How does a binder grip a surface where greasy side chains lie right beside charged ones? That is the problem posed by this site on a STAS domain-containing protein from Mycolicibacterium, where a strand, a helix and nearby loops mix valines and a phenylalanine with arginines and acidic residues. The binder is a nanobody. All structures and outcomes here are computed predictions, untested by experiment.

Target sequence: MHWGRTGVLVSVAGRINAANADRFISRVHCAACGDWLVVDVTALESIDNSGISALDAINIRCERIGVRWALVAGDVVQHAVRHCGLNTVVPISASLTEALVSVQGHPSRQ

Starting nanobody: QVQLVESGGGLVQAGGSLRLSCAASGRTSSIYAMGWFRQAPGKEREFVAAILWRGGRTYYADSVKGRFTISRDNAKNTVYLQMNSLKPEDTAVYYCAAITDEILFTDTPEDYDYWGQGTQVTVSS

A model of the two together, with the target as the first chain:
Amino acid sequence: MHWGRTGVLVSVAGRINAANADRFISRVHCAACGDWLVVDVTALESIDNSGISALDAINIRCERIGVRWALVAGDVVQHAVRHCGLNTVVPISASLTEALVSVQGHPSRQ
Amino acid sequence: QVQLVESGGGLVQAGGSLRLSCAASGRTSSIYAMGWFRQAPGKEREFVAAILWRGGRTYYADSVKGRFTISRDNAKNTVYLQMNSLKPEDTAVYYCAAITDEILFTDTPEDYDYWGQGTQVTVSS
Repeated sequence: MHWGRTGVLVSVAGRINAANADRFISRVHCAACGDWLVVDVTALESIDNSGISALDAINIRCERIGVRWALVAGDVVQHAVRHCGLNTVVPISASLTEALVSVQGHPSRQ
Repeated sequence: QVQLVESGGGLVQAGGSLRLSCAASGRTSSIYAMGWFRQAPGKEREFVAAILWRGGRTYYADSVKGRFTISRDNAKNTVYLQMNSLKPEDTAVYYCAAITDEILFTDTPEDYDYWGQGTQVTVSS
């Protein structure tokens, strides 16, 4: 029971493209109602520019509403995020364990 | 356009095992993933396990991890749920479900396009 500290893990597979990016954003926004959010995209086969823009939109909203979040991504998505320059903004973790420590841990710099 | 037929439910004593089957027919080439959900009386439908049709990656709810195993037989278009070390808390109607969209939220019932009729699993102490 976590009555004072709540969070959600959202697992995503398949492909994110222009046809479904809004659905992806909407589902994550609905999940971002607690203290933390982890979005696990390690099962994604591909992500295009619409999907990368969706990750940016998710980050902007999480910052706005104060939700600590992390993206769990494999090499393909990490590469795509870095090439679009979002690697310094989107909080990427290589594993679920790392992500959970990140969103539930103490701030590393004060 | 996809039909799902479940089998293998029944009554079993705590600590026992059951294997559920879900046979898919129709336009099965459109299936991206299949999974199992369960619903106990008075509770919301909850995720149990899912498997990607290609690649075979699996997902499990924490409450069943280590006890349940999802698998597939692509030649028979069939998914299995092997349930071991069953507990009274596993008592529920078990539903097979399939996703045909390219993106999927494996633990989210709203993303599943097709559902079976359900099979009762009852675990007695």

Numbering runs sequentially along each chain, not by an antibody scheme. Mutations are always in the nanobody, and each mutant is built on and compared with the running best, initially the starting design.

## Mutant 1

In CDR1, Y32 lies against target G14 and hydrogen-bonds to E45. In CDR2, L52 grazes target A13, while R57 hydrogen-bonds to T42 and touches A43. In CDR3, F105 rests on target V10, V12, F24 and R27. Is Y32R+L52A+R57Q+F105V a gain, a loss or neutral for predicted binding?

Result: A loss. No reliable pose emerges, and the blame cannot be divided among the mutations.

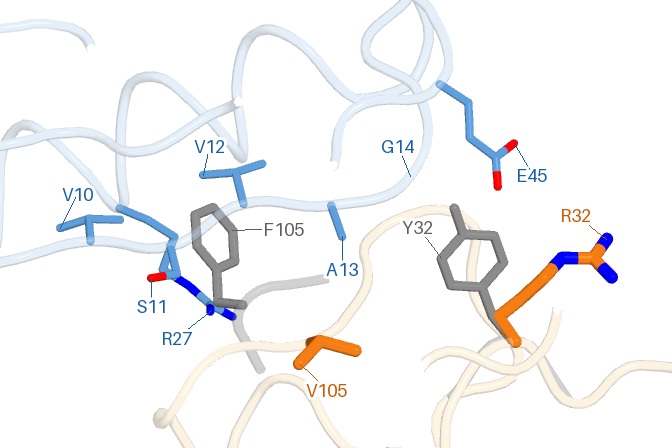
F105V and Y32R, laid onto the earlier pose, with old side chains gray, new ones orange and target residues, including V10, V12, G14, R27 and E45, blue. Throughout, dashed lines are the polar contacts of just the one model drawn; a bond that most other predictions lack is treated as absent in the text.

## Mutant 2

D101, in CDR3, forms a salt bridge with R23 on the target's helix. Is it true that D101L would impair predicted recognition?

Result: True, and the mutant cannot be placed with confidence. Leucine is similar in shape to aspartate but uncharged, so the missing attraction to the arginine is a likely cause.

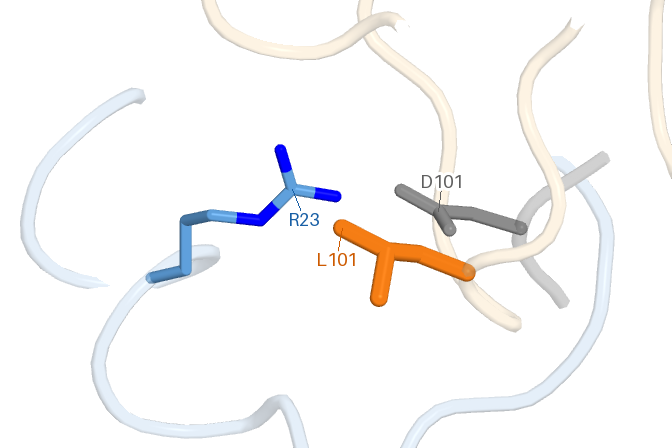
D101L beside target R23.

## Mutant 3

F105 spans the target's strand (V10, V12) and helix (F24, R27). Would F105V alone disrupt modelled binding?

Result: Yes, the prediction worsens and the pose becomes uncertain. Valine is hydrophobic too, but probably too short to cover the same surface.

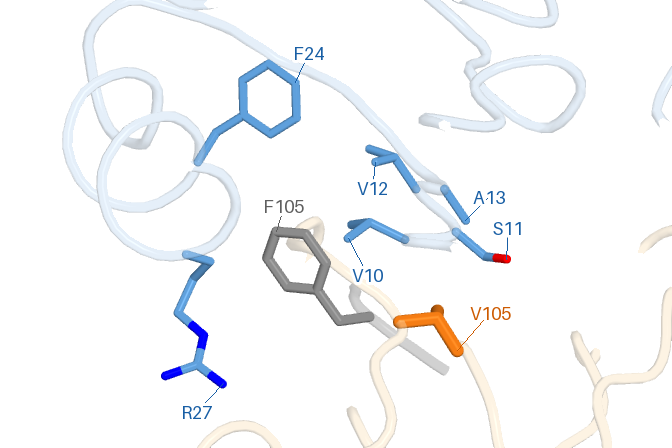
F105V near target V10, V12, F24 and R27.

## Mutant 4

Y32 contacts target G14 and E45. In CDR3, E102 meets target R15 through packing, a salt bridge and a backbone hydrogen bond, and also bonds to N17. T106 and D107 only brush target S11 and L9, respectively. Would you label Y32F+E102G+T106I+D107N a predicted gain, loss or neutral change?

Result: A large gain, and all these mutations enter the running best. F32 lies on target A13 and G14, G102 keeps only the backbone bond to R15, and N107 has no lasting contact. I106 packs against target S11 and bonds to it backbone to backbone.

F105 now reaches target V28, while the nanobody loses its D101 salt bridge, R57's contact with A43 and L104's packing on A13. Better pairing with the target's strand may outweigh these losses, though no single mutation can be credited.

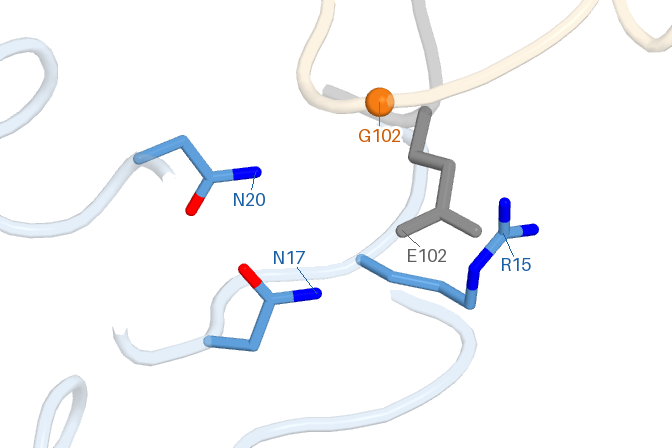
E102G near target R15, N17 and N20.

## Mutant 5

D111, in CDR3, forms salt bridges with the target's helix arginines, R23 and R27. True or false: D111S would impair predicted recognition?

Result: True, and severely, with no dependable pose left. Serine can hydrogen-bond, but presumably cannot replace a negative charge facing this positive patch.

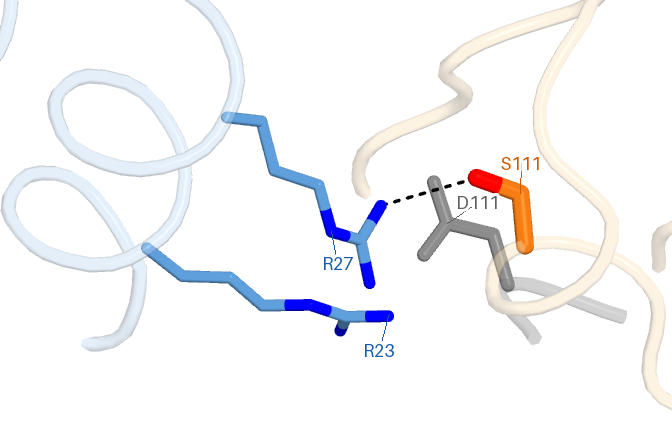
D111S beside target R23 and R27.

## Mutant 6

I103, in CDR3, nestles among target V12, I16, N20 and F24. Would I103L disrupt computed binding?

Result: No, it enhances it, and L103 joins the running best. Leucine keeps those neighbours and adds packing and a backbone hydrogen bond with target R23. Branching one carbon farther from the backbone may let it settle better against the helix.

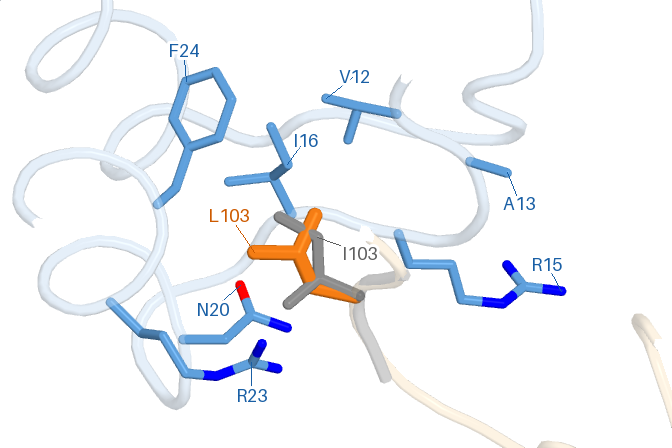
I103L among target V12, I16, N20, R23 and F24.

## Mutant 7

L103 now touches target V12, I16, N20, R23 and F24. Is L103H a gain, a loss or neutral in the model?

Result: A large loss. Histidine hydrogen-bonds to target R23 but gives up the packing. The pose shifts, bringing nanobody L104 onto target F24 and breaking G102's backbone bond to R15. A polar ring seems ill suited to this largely greasy spot.

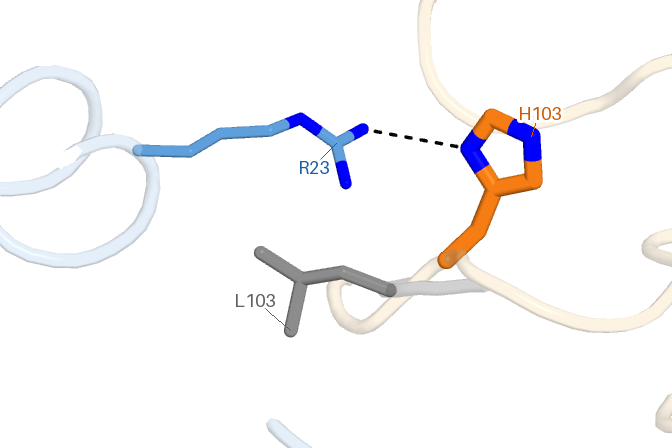
L103H and target R23, with the old binder laid onto the new pose.

## Mutant 8

I106 lies against S11 on the target's strand and shares a backbone hydrogen bond with it. Is it true that I106S would impair modelled recognition?

Result: True, by a wide margin, and the pose is no longer trustworthy. Serine has the same backbone groups, so the side chain probably matters: isoleucine offers packing surface and favors an extended, strand-like shape.

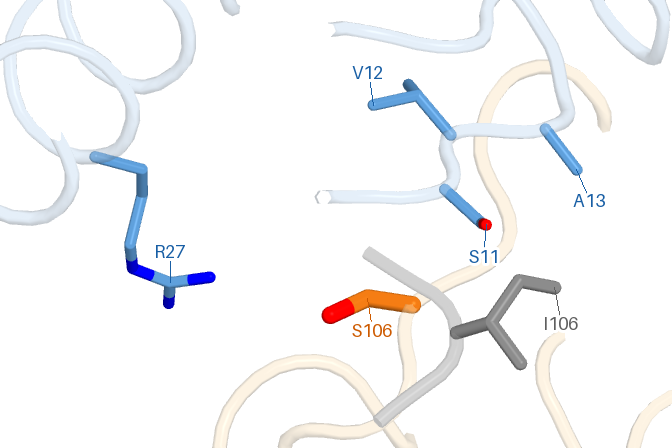
I106S, laid onto the earlier pose, near target S11, V12, A13 and R27.

## Mutant 9

I99, early in CDR3, has no stable contact with the target. Would I99S disrupt predicted binding?

Result: No, it improves it, and S99 is carried into the running best. Serine makes no stable contact either, yet D101 regains its salt bridge to target R23 and R57 returns to A43, while L103 leaves I16. The effect looks indirect, perhaps a change in how the loop sits.

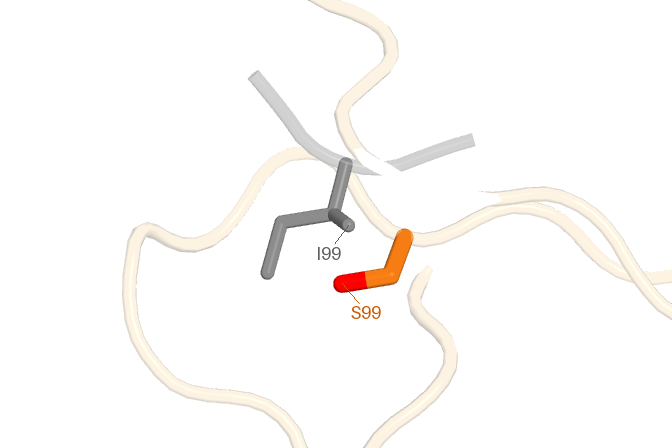
I99S, with no target residue close enough to be drawn.

## Mutant 10

R54, in CDR2, forms a salt bridge with E45 in a target loop. How would you label R54W for predicted binding: gain, loss or neutral?

Result: Loss. Tryptophan finds no lasting partner on the target. Either the lost charge or the bulky ring could be responsible.

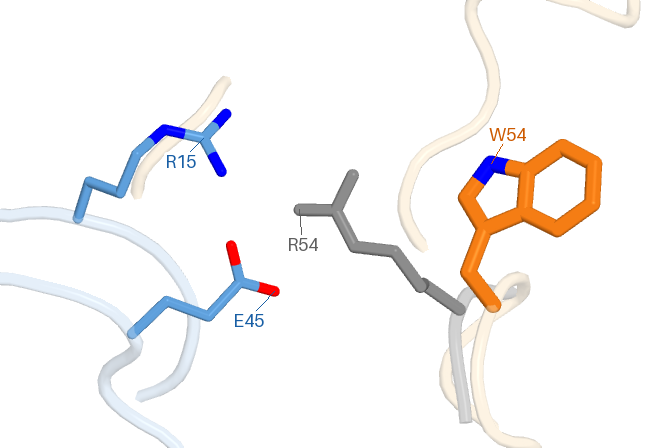
R54W near target R15 and E45.

## Mutant 11

The running best still pairs R54 with target E45. True or false: R54Q would impair computed recognition?

Result: False; it stays about level, and R54 is retained. Glutamine also lacks a stable contact, so the salt bridge appears dispensable. Tryptophan's cost more likely comes from its bulk or hydrophobicity.

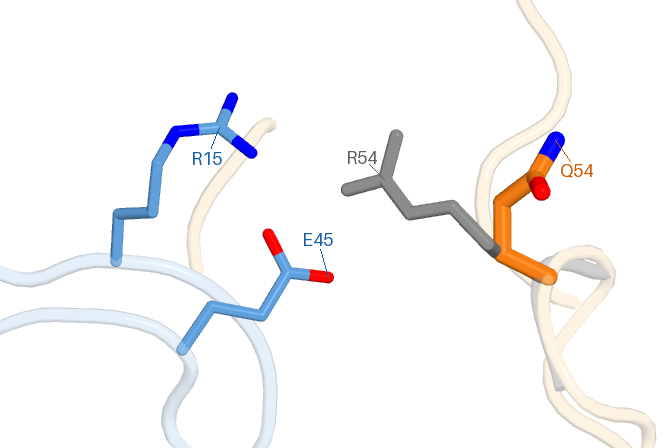
R54Q near target R15 and E45.

## Mutant 12

F32 rests on target A13 and G14, R54 pairs with E45, and Y59 in CDR2 touches S11. F105 covers target V10, V12, F24, R27 and V28. Would F32L+R54Y+Y59F+F105G disrupt modelled binding?

Result: Yes, badly, leaving no credible pose. Removing the F105 ring is a natural suspect, given the valine result, but the other mutations may contribute.

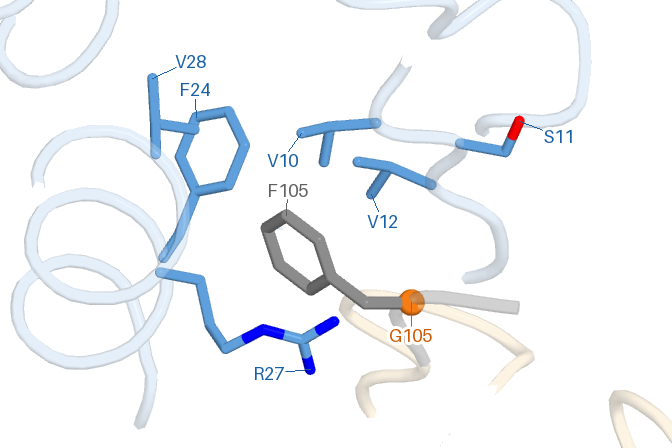
F105G near target V10, V12, F24, R27 and V28.

## Mutant 13

F105 sits on the target's valines and F24, with the positively charged R27 alongside. Is F105D a predicted gain, loss or neutral change?

Result: A large loss. Aspartate only skims target V10, S11 and R27, and forms no salt bridge. Despite the nearby arginine, this position seems to need broad nonpolar coverage.

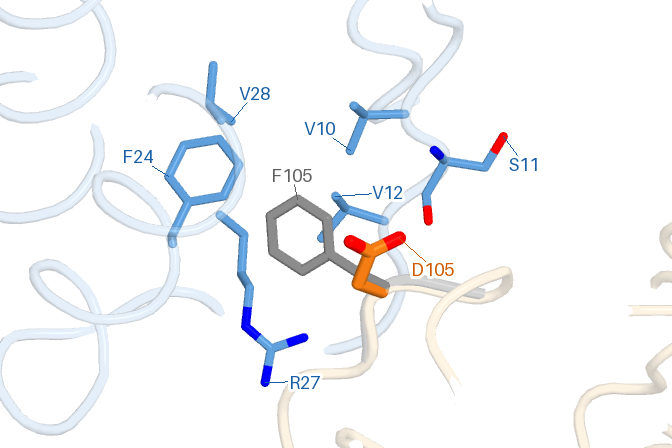
F105D near target V10, S11, V12, F24, R27 and V28.

## Mutant 14

G102 holds target R15 through a backbone hydrogen bond. Is it true that G102N would impair predicted recognition?

Result: Not true; it holds roughly steady, and G102 stays. Asparagine keeps the backbone bond and adds a hydrogen bond to target N20. Nanobody I106 gains packing on A13 and N107 bonds to the backbone of L9 and S11, but R57 loses a salt bridge to target D40. These changes may offset one another.

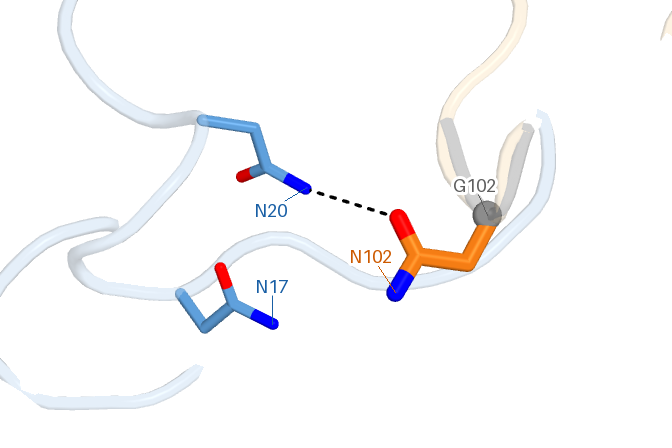
G102N near target N17 and N20.

## Mutant 15

F32 touches target A13 and G14, and R57 engages D40, T42 and A43. L103 contacts target N20, R23 and F24, while D111 pairs with R23 and R27. Would F32Y+R57S+L103I+D111S disrupt computed binding?

Result: Yes, heavily. Y32 hydrogen-bonds to target G14 and E45, and I103 trades R23 for V12 and I16. S57 has no stable partner, and S111 merely grazes R27. I106 gains target A13, but the R54 salt bridge and Y59's contact with S11 disappear. D111S was costly alone in an earlier design, though it need not be the only cause here.

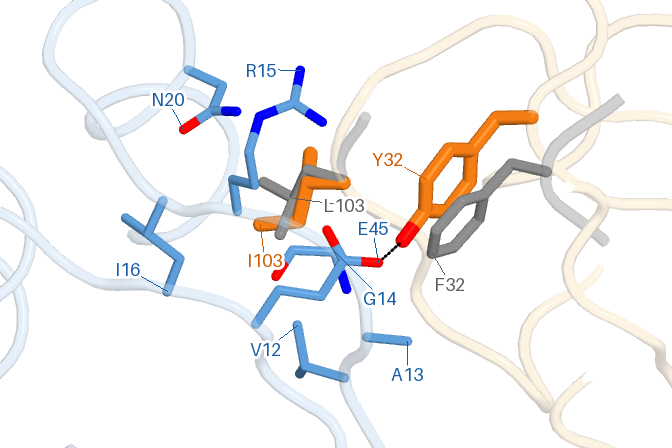
L103I and F32Y near target V12, G14, I16, N20 and E45.

## Mutant 16

R57 forms a salt bridge with target D40, hydrogen-bonds to T42 and leans on A43. Gain, loss or neutral: what is predicted for R57F?

Result: A large loss. Phenylalanine keeps none of these contacts, probably because it offers neither charge nor hydrogen-bond donors to a polar patch. G102N loses the D40 bridge without a net cost, so more than that bridge is likely involved.

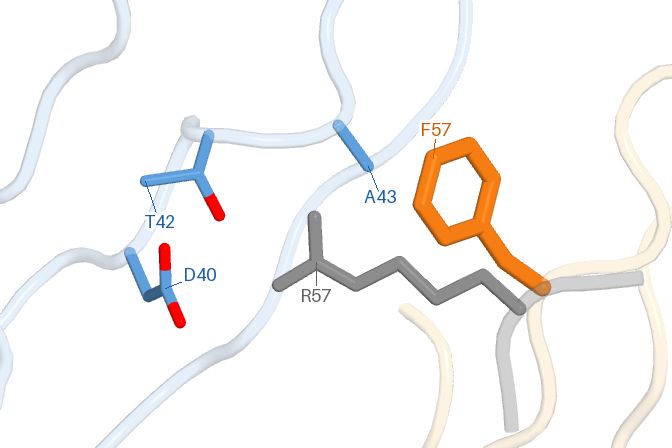
R57F near target D40, T42 and A43.

## Mutant 17

L103 packs against target N20, R23 and F24, with a backbone hydrogen bond to R23. True or false: L103I alone would impair modelled recognition?

Result: True, and greatly. Isoleucine touches target V12, I16, N20 and F24, but loses R23 altogether. This agrees with the earlier swap in the opposite direction and suggests that shape matters here, beyond hydrophobicity.

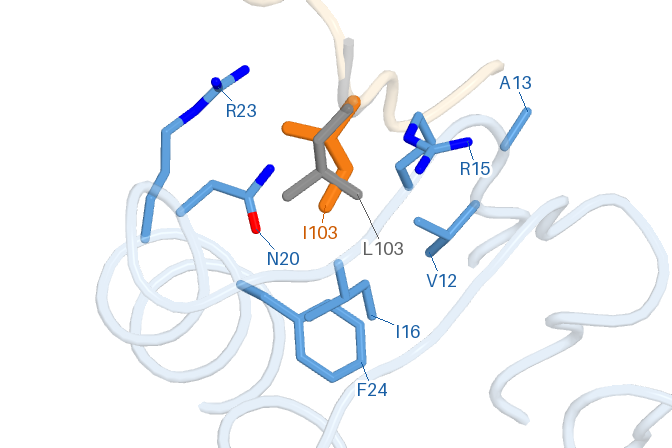
L103I among target V12, I16, N20, R23 and F24.

## Mutant 18

G102 has no side chain and bonds to the backbone of target R15. Would G102K disrupt predicted binding?

Result: No, it looks about the same, and the running best keeps glycine. Lysine preserves the backbone bond and lies against R15 despite their like charges. The I106, N107 and R57 contacts change as they do with asparagine. This position appears to work mainly through its backbone.

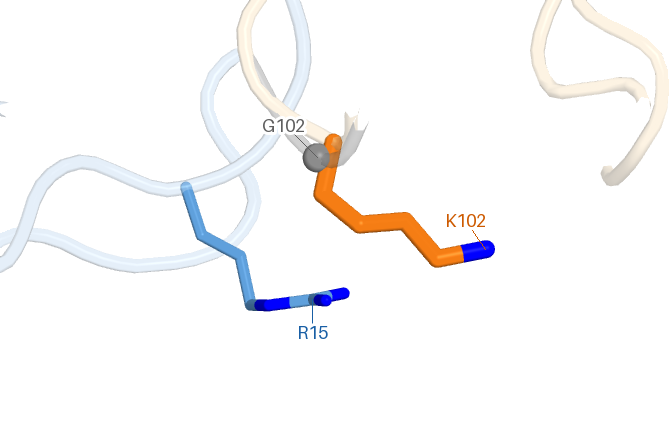
G102K beside target R15.

## What this target wants

The overall best design carries Y32F+I99S+E102G+I103L+T106I+D107N. It is predicted to bind far better than the starting nanobody, with a confidently modelled interface.

Final sequence: QVQLVESGGGLVQAGGSLRLSCAASGRTSSIFAMGWFRQAPGKEREFVAAILWRGGRTYYADSVKGRFTISRDNAKNTVYLQMNSLKPEDTAVYYCAASTDGLLFINTPEDYDYWGQGTQVTVSS

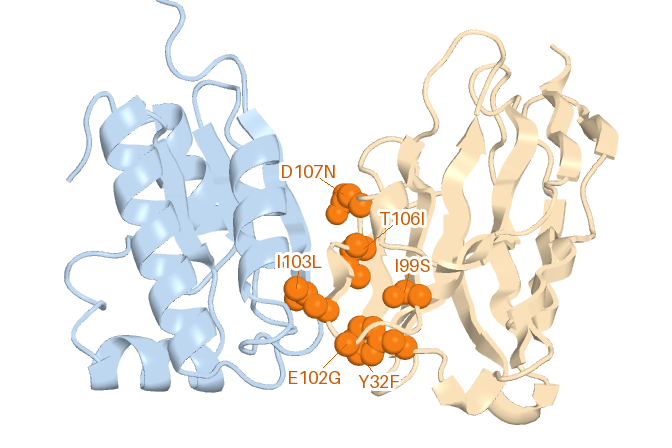
The whole final complex, with the target pale blue, the binder pale orange and side chains that differ from the start as orange spheres.

The predictions favor a CDR3 that runs along the target's strand and adjoining loop, with backbone hydrogen bonds from G102, L104 and I106 to target R15, A13 and S11. Its side chains need particular shapes: a large aromatic ring at 105 between strand and helix, leucine at 103 against the helix, and isoleucine rather than serine at 106.

Around that core, the predictions favor complementary charge: aspartate at 111 and, less certainly, at 101 for the target's helix arginines, and arginine at 57 for target D40, T42 and A43. Away from the contact surface, serine does better than isoleucine at 99. Position 102 accepts glycine, asparagine or lysine, and 54 accepts glutamine.

They argue against small or acidic residues at 105, histidine or isoleucine at 103, removing the charge at 111, phenylalanine at 57 and tryptophan at 54.